Side-chain changes in a minibinder against aspartate 1-decarboxylase

Target, bacterial aspartate 1-decarboxylase: MLRKVLRSKIHRATITQCDLHYVGSITIDADLLHEVDIRPNETVWIYDIDNGARLETYVIRGKAGSGIIGINGAAARLVEKGHQVIIASYGLINDVAADLDNHVAKVVICDAENKVEQRLTYDSLIDVAEDAAV

Starting binder: GQLRRRLAQLLRDHQASLAGAAALLASQLADVDDQEQRDIDANGGGHRPEIEAKAEAERQNIRDRYALKPRIHNERYEQAVPNAYEDHARNN

Every structure and every verdict on binding here is a computed prediction, not a measurement.

1. Problem: L24, in the binder's first helix, packs against target V104. Is L24D predicted to outperform the parent, meaning the best design so far? Solution: No, it is predicted to do far worse and is set aside. The mutant cannot be placed reliably on the target, probably because a charged aspartate is a poor partner for a hydrophobic valine.

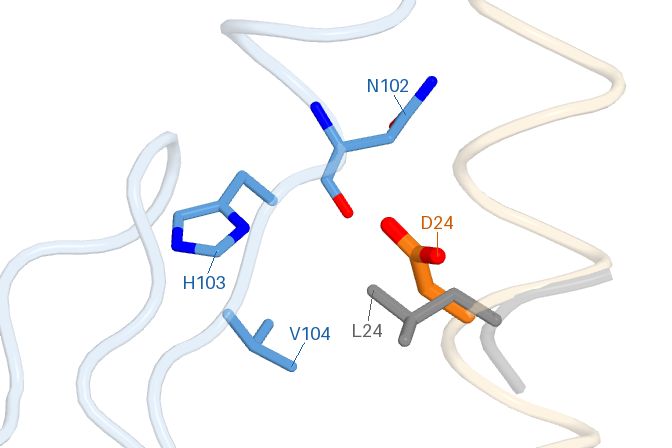
L24D laid onto the parent's pose, with the old side chain gray, the new one orange, and target N102, H103 and V104 blue. Throughout, dashed lines are the polar contacts of just the one model drawn; the text counts only contacts that most of the models share.

2. Problem: G20, in binder helix 1, just grazes target N102. Is G20A predicted to bind more strongly? Solution: No, predicted binding is weaker, so glycine stays. No dependable binding pose emerges. The helix may pass too close to the target here to leave room for even a methyl group.

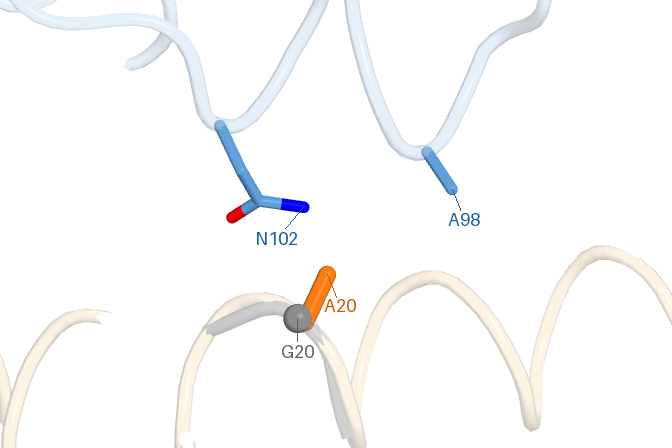
G20A beside target A98 and N102.

3. Problem: R65, in binder helix 2, brushes target T121, D123, I126 and V128. Does R65M make the binder less sticky? Solution: Yes, it is modelled as less sticky, and the parent stands. The mutant's placement is uncertain. Methionine is long and flexible but neutral, which suggests that a positive charge near the target's acidic D123 is useful.

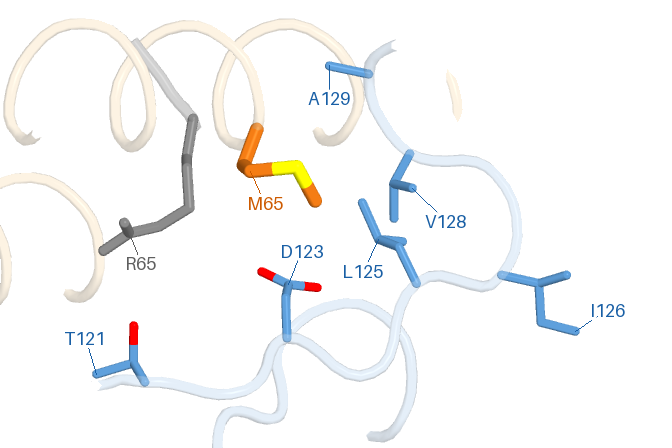
R65M among target T121, D123, I126 and V128.

4. Problem: A57, in binder helix 2, has no lasting contact with the target. Would binding suffer with A57Q? Solution: No, it is expected to hold steady. Glutamine finds no regular partner either, so its amide presumably adds little. With no gain, the parent stays.

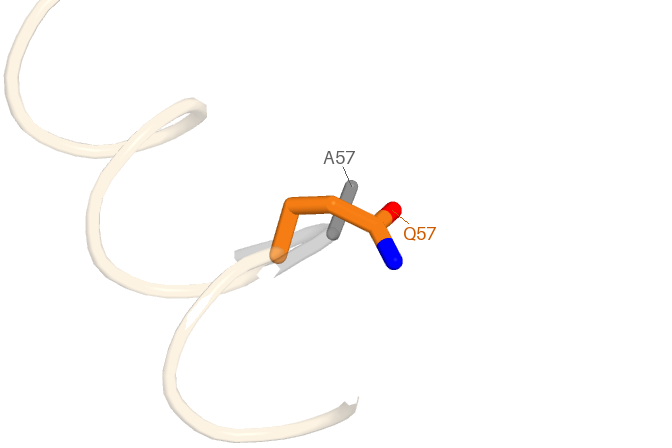
A57Q, with no target residue close enough to show.

5. Problem: Binder R65 lightly touches the target at T121, D123, I126 and V128. What happens to binding with R65L? Solution: Predicted binding falls sharply, and the change is dropped. No reliable pose is found. Leucine lacks both the charge and the reach of arginine, and likely suits this partly acidic patch poorly.

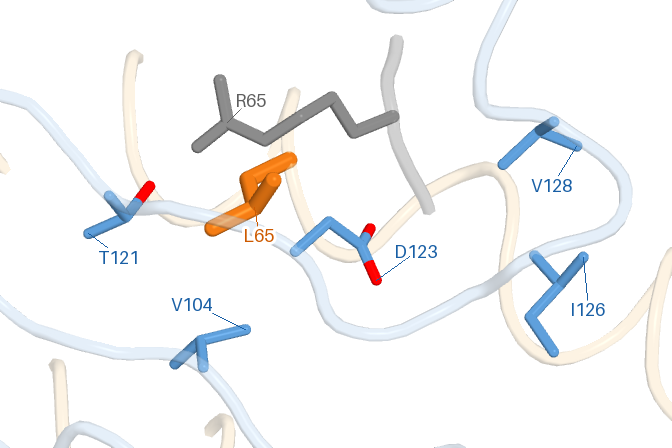
R65L near target T121, D123, I126 and V128.

6. Problem: K69, in binder helix 2, forms a salt bridge with target D123 and rests against the target's loop residues L125 and I126. How does K69R affect recognition? Solution: Predicted recognition improves, and this mutant becomes the parent. R69 keeps the salt bridge and the packing on target L125, adds hydrogen bonds to target N102 and the backbone of D101, and also packs against N102. Arginine's broad guanidinium group probably helps by serving several partners at once.

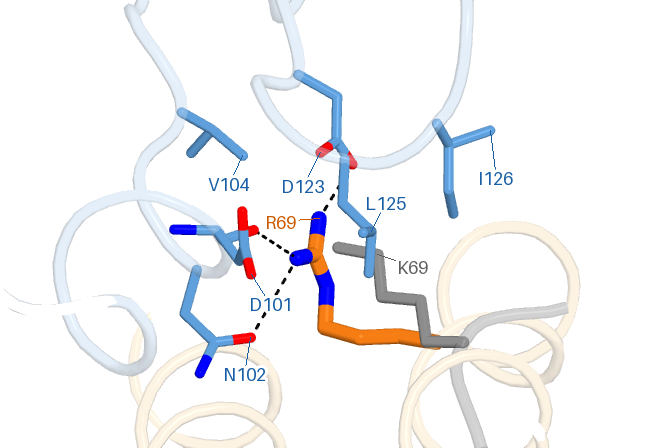
K69R with target D101, N102, D123, L125 and I126.

7. Problem: Q35, in binder helix 1, makes only glancing contact with H34 and E35 on a target helix. Does Q35W outperform the parent? Solution: Yes, by a wide predicted margin, and it joins K69R in the new parent. W35 lies against R119 on a target strand, plausibly because a large aromatic ring pairs well with arginine's flat, charged end. Binder D39 also gains a salt bridge to target R119, and binder R65 settles against target I126. These gains seem to outweigh D39 nearing the like-charged target E35 and binder R38 losing its hydrogen bond to target H34.

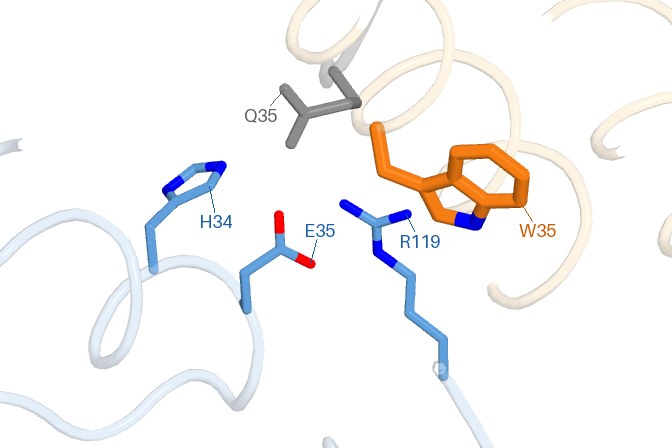
Q35W with target H34, E35 and R119.

8. Problem: P70, in binder helix 2, makes no consistent target contact. Is P70V predicted to bind more strongly? Solution: Yes, predicted binding is stronger, and the change is carried forward. V70 also stays off the target. Binder R38 regains its hydrogen bond to target H34, but loses a salt bridge to target D31 and nears the like-charged target R119, while binder S17 stops packing against target A98. These shifts do not clearly explain the gain. Valine restores the backbone NH that proline lacks, which may steady the helix beside binder R69.

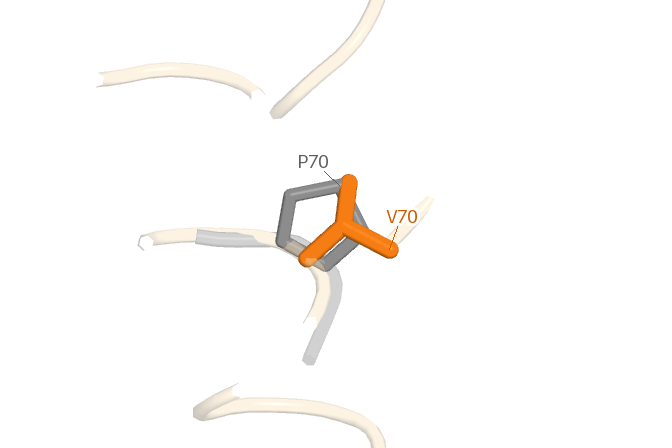
P70V, with no target residue near enough to draw.

9. Problem: R38, in binder helix 1, packs against and hydrogen-bonds to target H34, forms a salt bridge with target E35, and lies near target R119. Does R38E make the binder less sticky? Solution: Yes, it is predicted to be less sticky, so arginine stays. E38 still hydrogen-bonds to the histidine, but the packing and salt bridge are gone. Reversing the charge likely turns attraction to target E35 into repulsion.

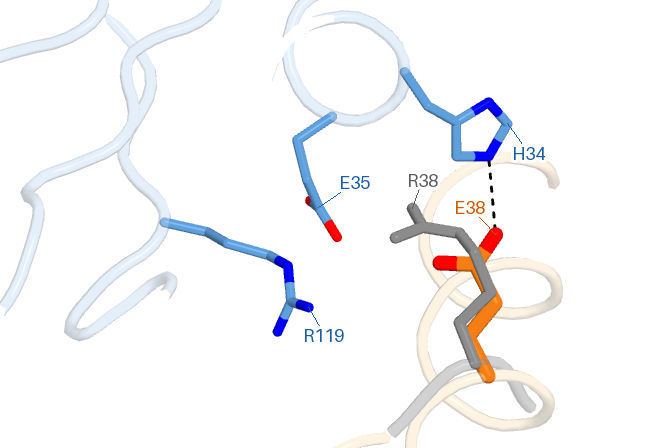
R38E beside target H34, E35 and R119.

10. Problem: Binder W35 lies against target R119. Would binding suffer with W35K? Solution: Yes, binding is expected to suffer, and tryptophan is kept. Lysine still packs there but puts one positive charge beside another, and binder R38 loses its salt bridge to target E35. Contact alone seems insufficient, with an uncharged aromatic face the better match.

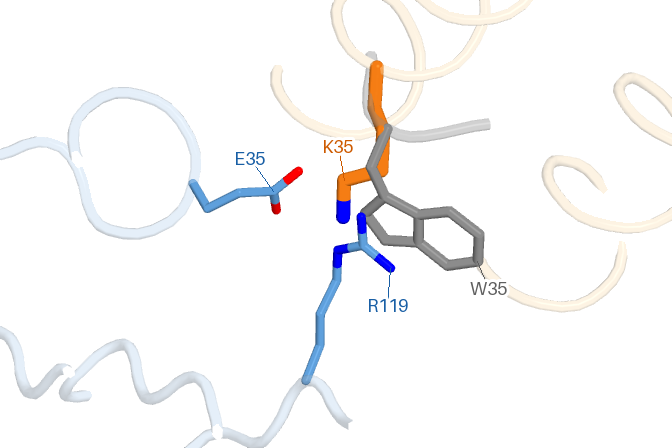
W35K next to target E35 and R119.

11. Problem: In the present parent, binder R65 forms salt bridges with target D123 and D127 and packs against target I126. What happens with R65I? Solution: Predicted binding decreases, and the parent is unchanged. I65 only skims target D123 and I126. Binder R38 also loses its hydrogen bond to target H34, and binder R69 its packing on target L125. The likeliest cause is that a short, neutral side chain cannot pair with the aspartates.

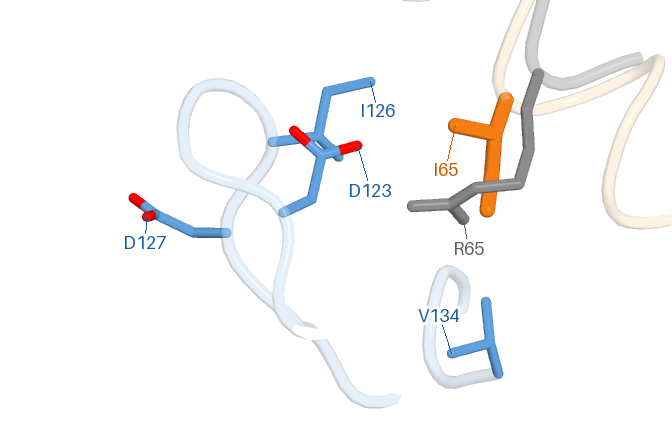
R65I with target D123, I126 and D127.

12. Problem: P82, late in binder helix 2, has no regular partner on the target. How does P82A affect recognition? Solution: Modelled recognition is essentially the same, and the change is not kept. Alanine makes no lasting contact either. Unlike position 70, this proline lies beyond the helix's binding stretch, which may be why replacing it matters little.

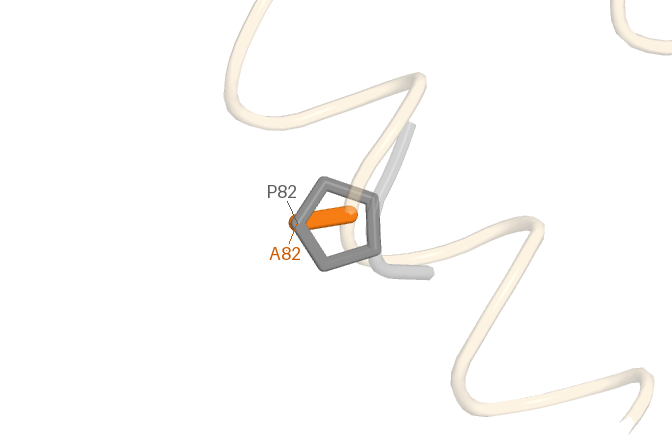
P82A, with no target residue within drawing range.

13. Problem: R76, in binder helix 2, forms a salt bridge with target D101. Does R76K outperform the parent? Solution: No, predicted performance is on par, so the parent stands. Lysine makes the same salt bridge, suggesting that either positive side chain serves here.

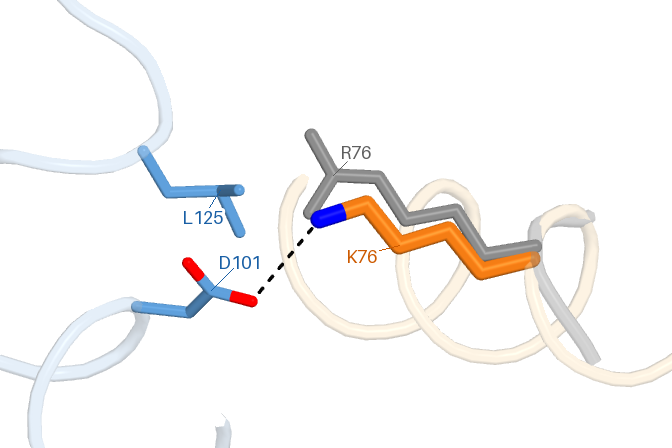
R76K near target D101 and L125.

14. Problem: Binder R65 pairs with target D123 and D127 while leaning on target I126. Is R65Y predicted to bind more strongly? Solution: No, it is predicted to bind far more weakly and is discarded. No trustworthy pose results. Tyrosine cannot replace the salt bridges, and its rigid ring may fit badly. Like methionine, leucine and isoleucine, it lacks the charge this site appears to prefer.

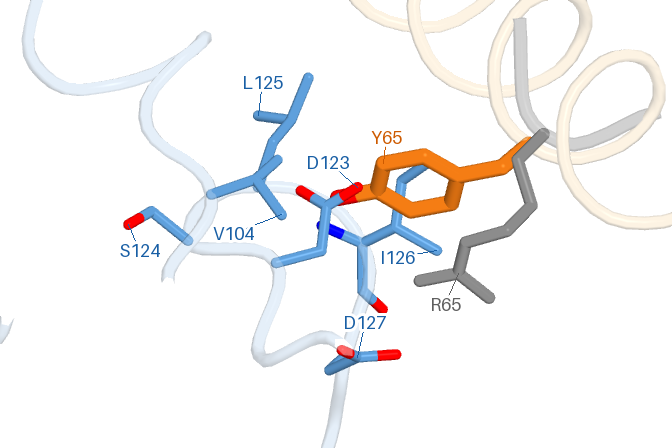
R65Y laid onto the parent's pose, with target D123, L125, I126 and D127.

15. Problem: Binder R69 hydrogen-bonds to target N102 and the D101 backbone, forms a salt bridge with target D123, and packs against target N102, L125 and I126. Does R69S make the binder less sticky? Solution: Yes, it is computed to be less sticky, and R69 remains. Serine merely brushes target L125 and I126, and is probably too short to reach the polar partners. Binder H73 gains packing on target L125, but binder R65 loses its salt bridge to target D127, and binder R38 its hydrogen bond to target H34.

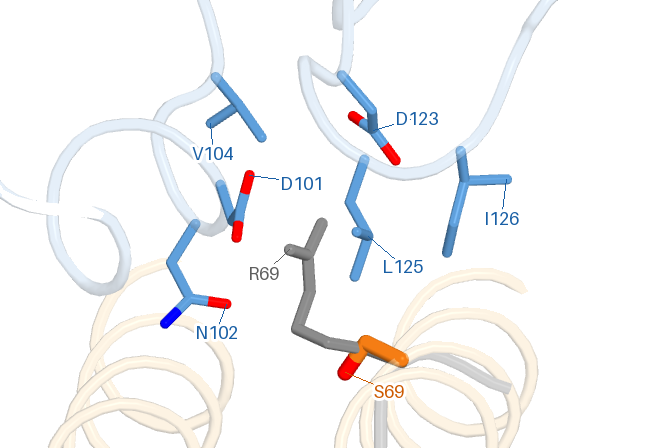
R69S among target D101, N102, D123, L125 and I126.

16. Problem: Binder R69 links the target's D101 and N102 with its D123, L125 and I126. Would binding suffer with R69K, a return to the starting residue? Solution: Yes, predicted binding suffers, so arginine is retained. Lysine keeps the salt bridge and packs against target D123, L125 and I126, but lacks the hydrogen bonds to D101 and N102. This agrees with mutant 6 and suggests that charge is only part of arginine's contribution.

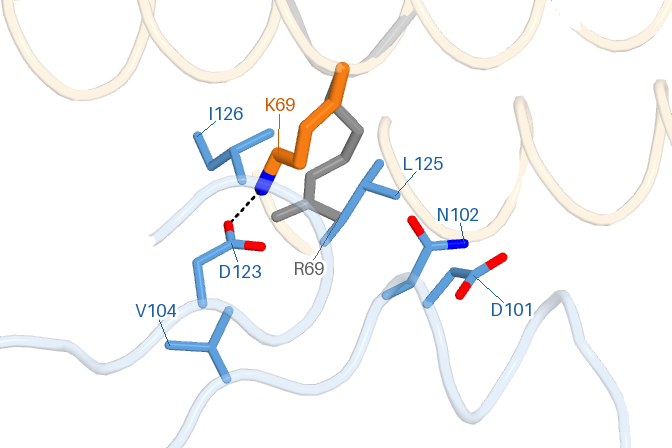
R69K with target D101, N102, D123, L125 and I126.

17. Problem: Y85, near the end of binder helix 2, makes no sustained target contact. What happens to binding with Y85K? Solution: Predicted binding stays put, as does the parent. Lysine also remains off the interface, which probably explains why trading a ring for a charge has little effect.

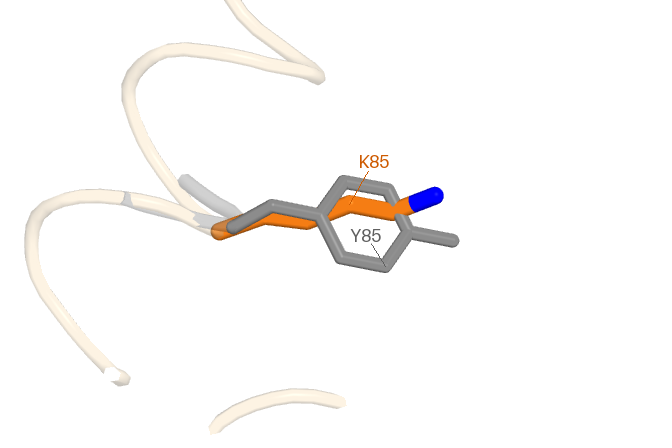
Y85K, with no target residue close enough to appear.

18. Problem: L11, in binder helix 1, has no persistent contact with the target. How does L11P affect recognition? Solution: Predicted recognition is about the same, and leucine stays. P11 gains no stable contact. Proline usually disturbs a helix, but this site may be far enough from the interface to spare it. That does not show that folding is unharmed.

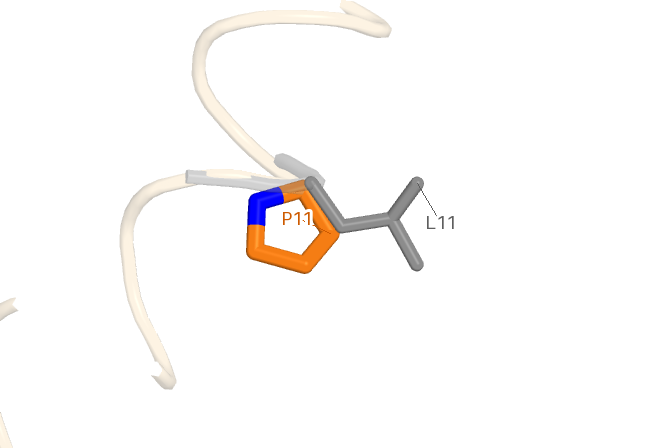
L11P, with no target residue near enough to include.

19. Problem: A16, in binder helix 1, grazes target A98 and N102. Does A16R outperform the parent? Solution: No, the two are predicted to be on par, and the change is not adopted. R16 packs against target A98 and forms a salt bridge with target D99, so the contacts alone do not explain the tie. Restraining a flexible side chain and stripping away its water may cancel the benefit.

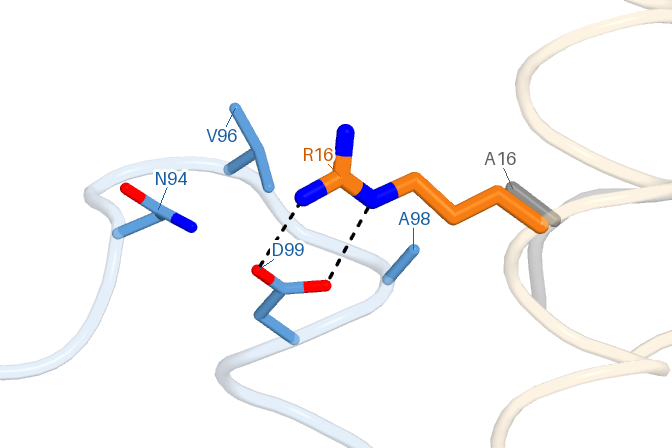
A16R beside target N94, V96, A98 and D99.

The best design overall is mutant 8, which carries K69R, Q35W and P70V and is predicted to bind far better than the start.

Final binder: GQLRRRLAQLLRDHQASLAGAAALLASQLADVDDWEQRDIDANGGGHRPEIEAKAEAERQNIRDRYALRVRIHNERYEQAVPNAYEDHARNN

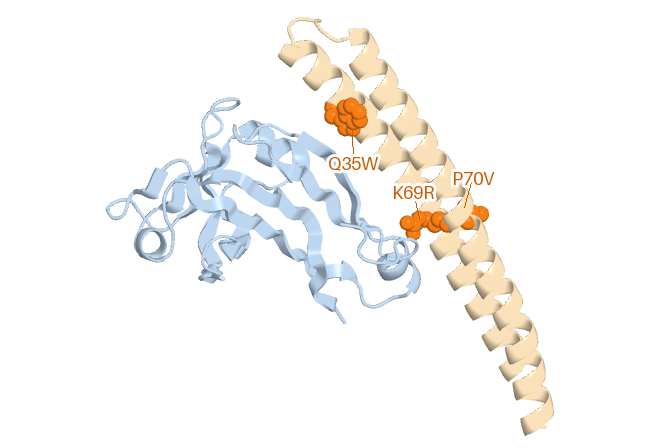
The whole final complex, with the target pale blue, the binder pale orange, and the side chains that differ from the start as orange spheres.

On binder helix 2, the predictions favor long, positive side chains facing the target's aspartates. Arginine at 65 reaches target D123 and D127, and every neutral replacement tried does worse. Arginine at 69 beats lysine and serine, probably by combining a salt bridge with hydrogen bonds, whereas either arginine or lysine at 76 pairs with target D101. Binder L68 and I72 cover target I126 and L125 in the model, though neither is varied.

On binder helix 1, they favor a hydrophobic leucine at 24 against target V104, an aromatic tryptophan at 35 against target R119, arginine at 38 beside target H34 and E35, and glycine over alanine at 20. Other modelled links, also untested, include binder S17 and H73 with target N102, binder D31 with target K106, and binder D39 with target R119.

The predictions argue against an acid at binder position 24 or 38, lysine at 35, loss of the charge at 65, and proline at 70, within the binding stretch of helix 2. The changes tried at binder positions 11, 16, 57, 82 and 85 make little predicted difference.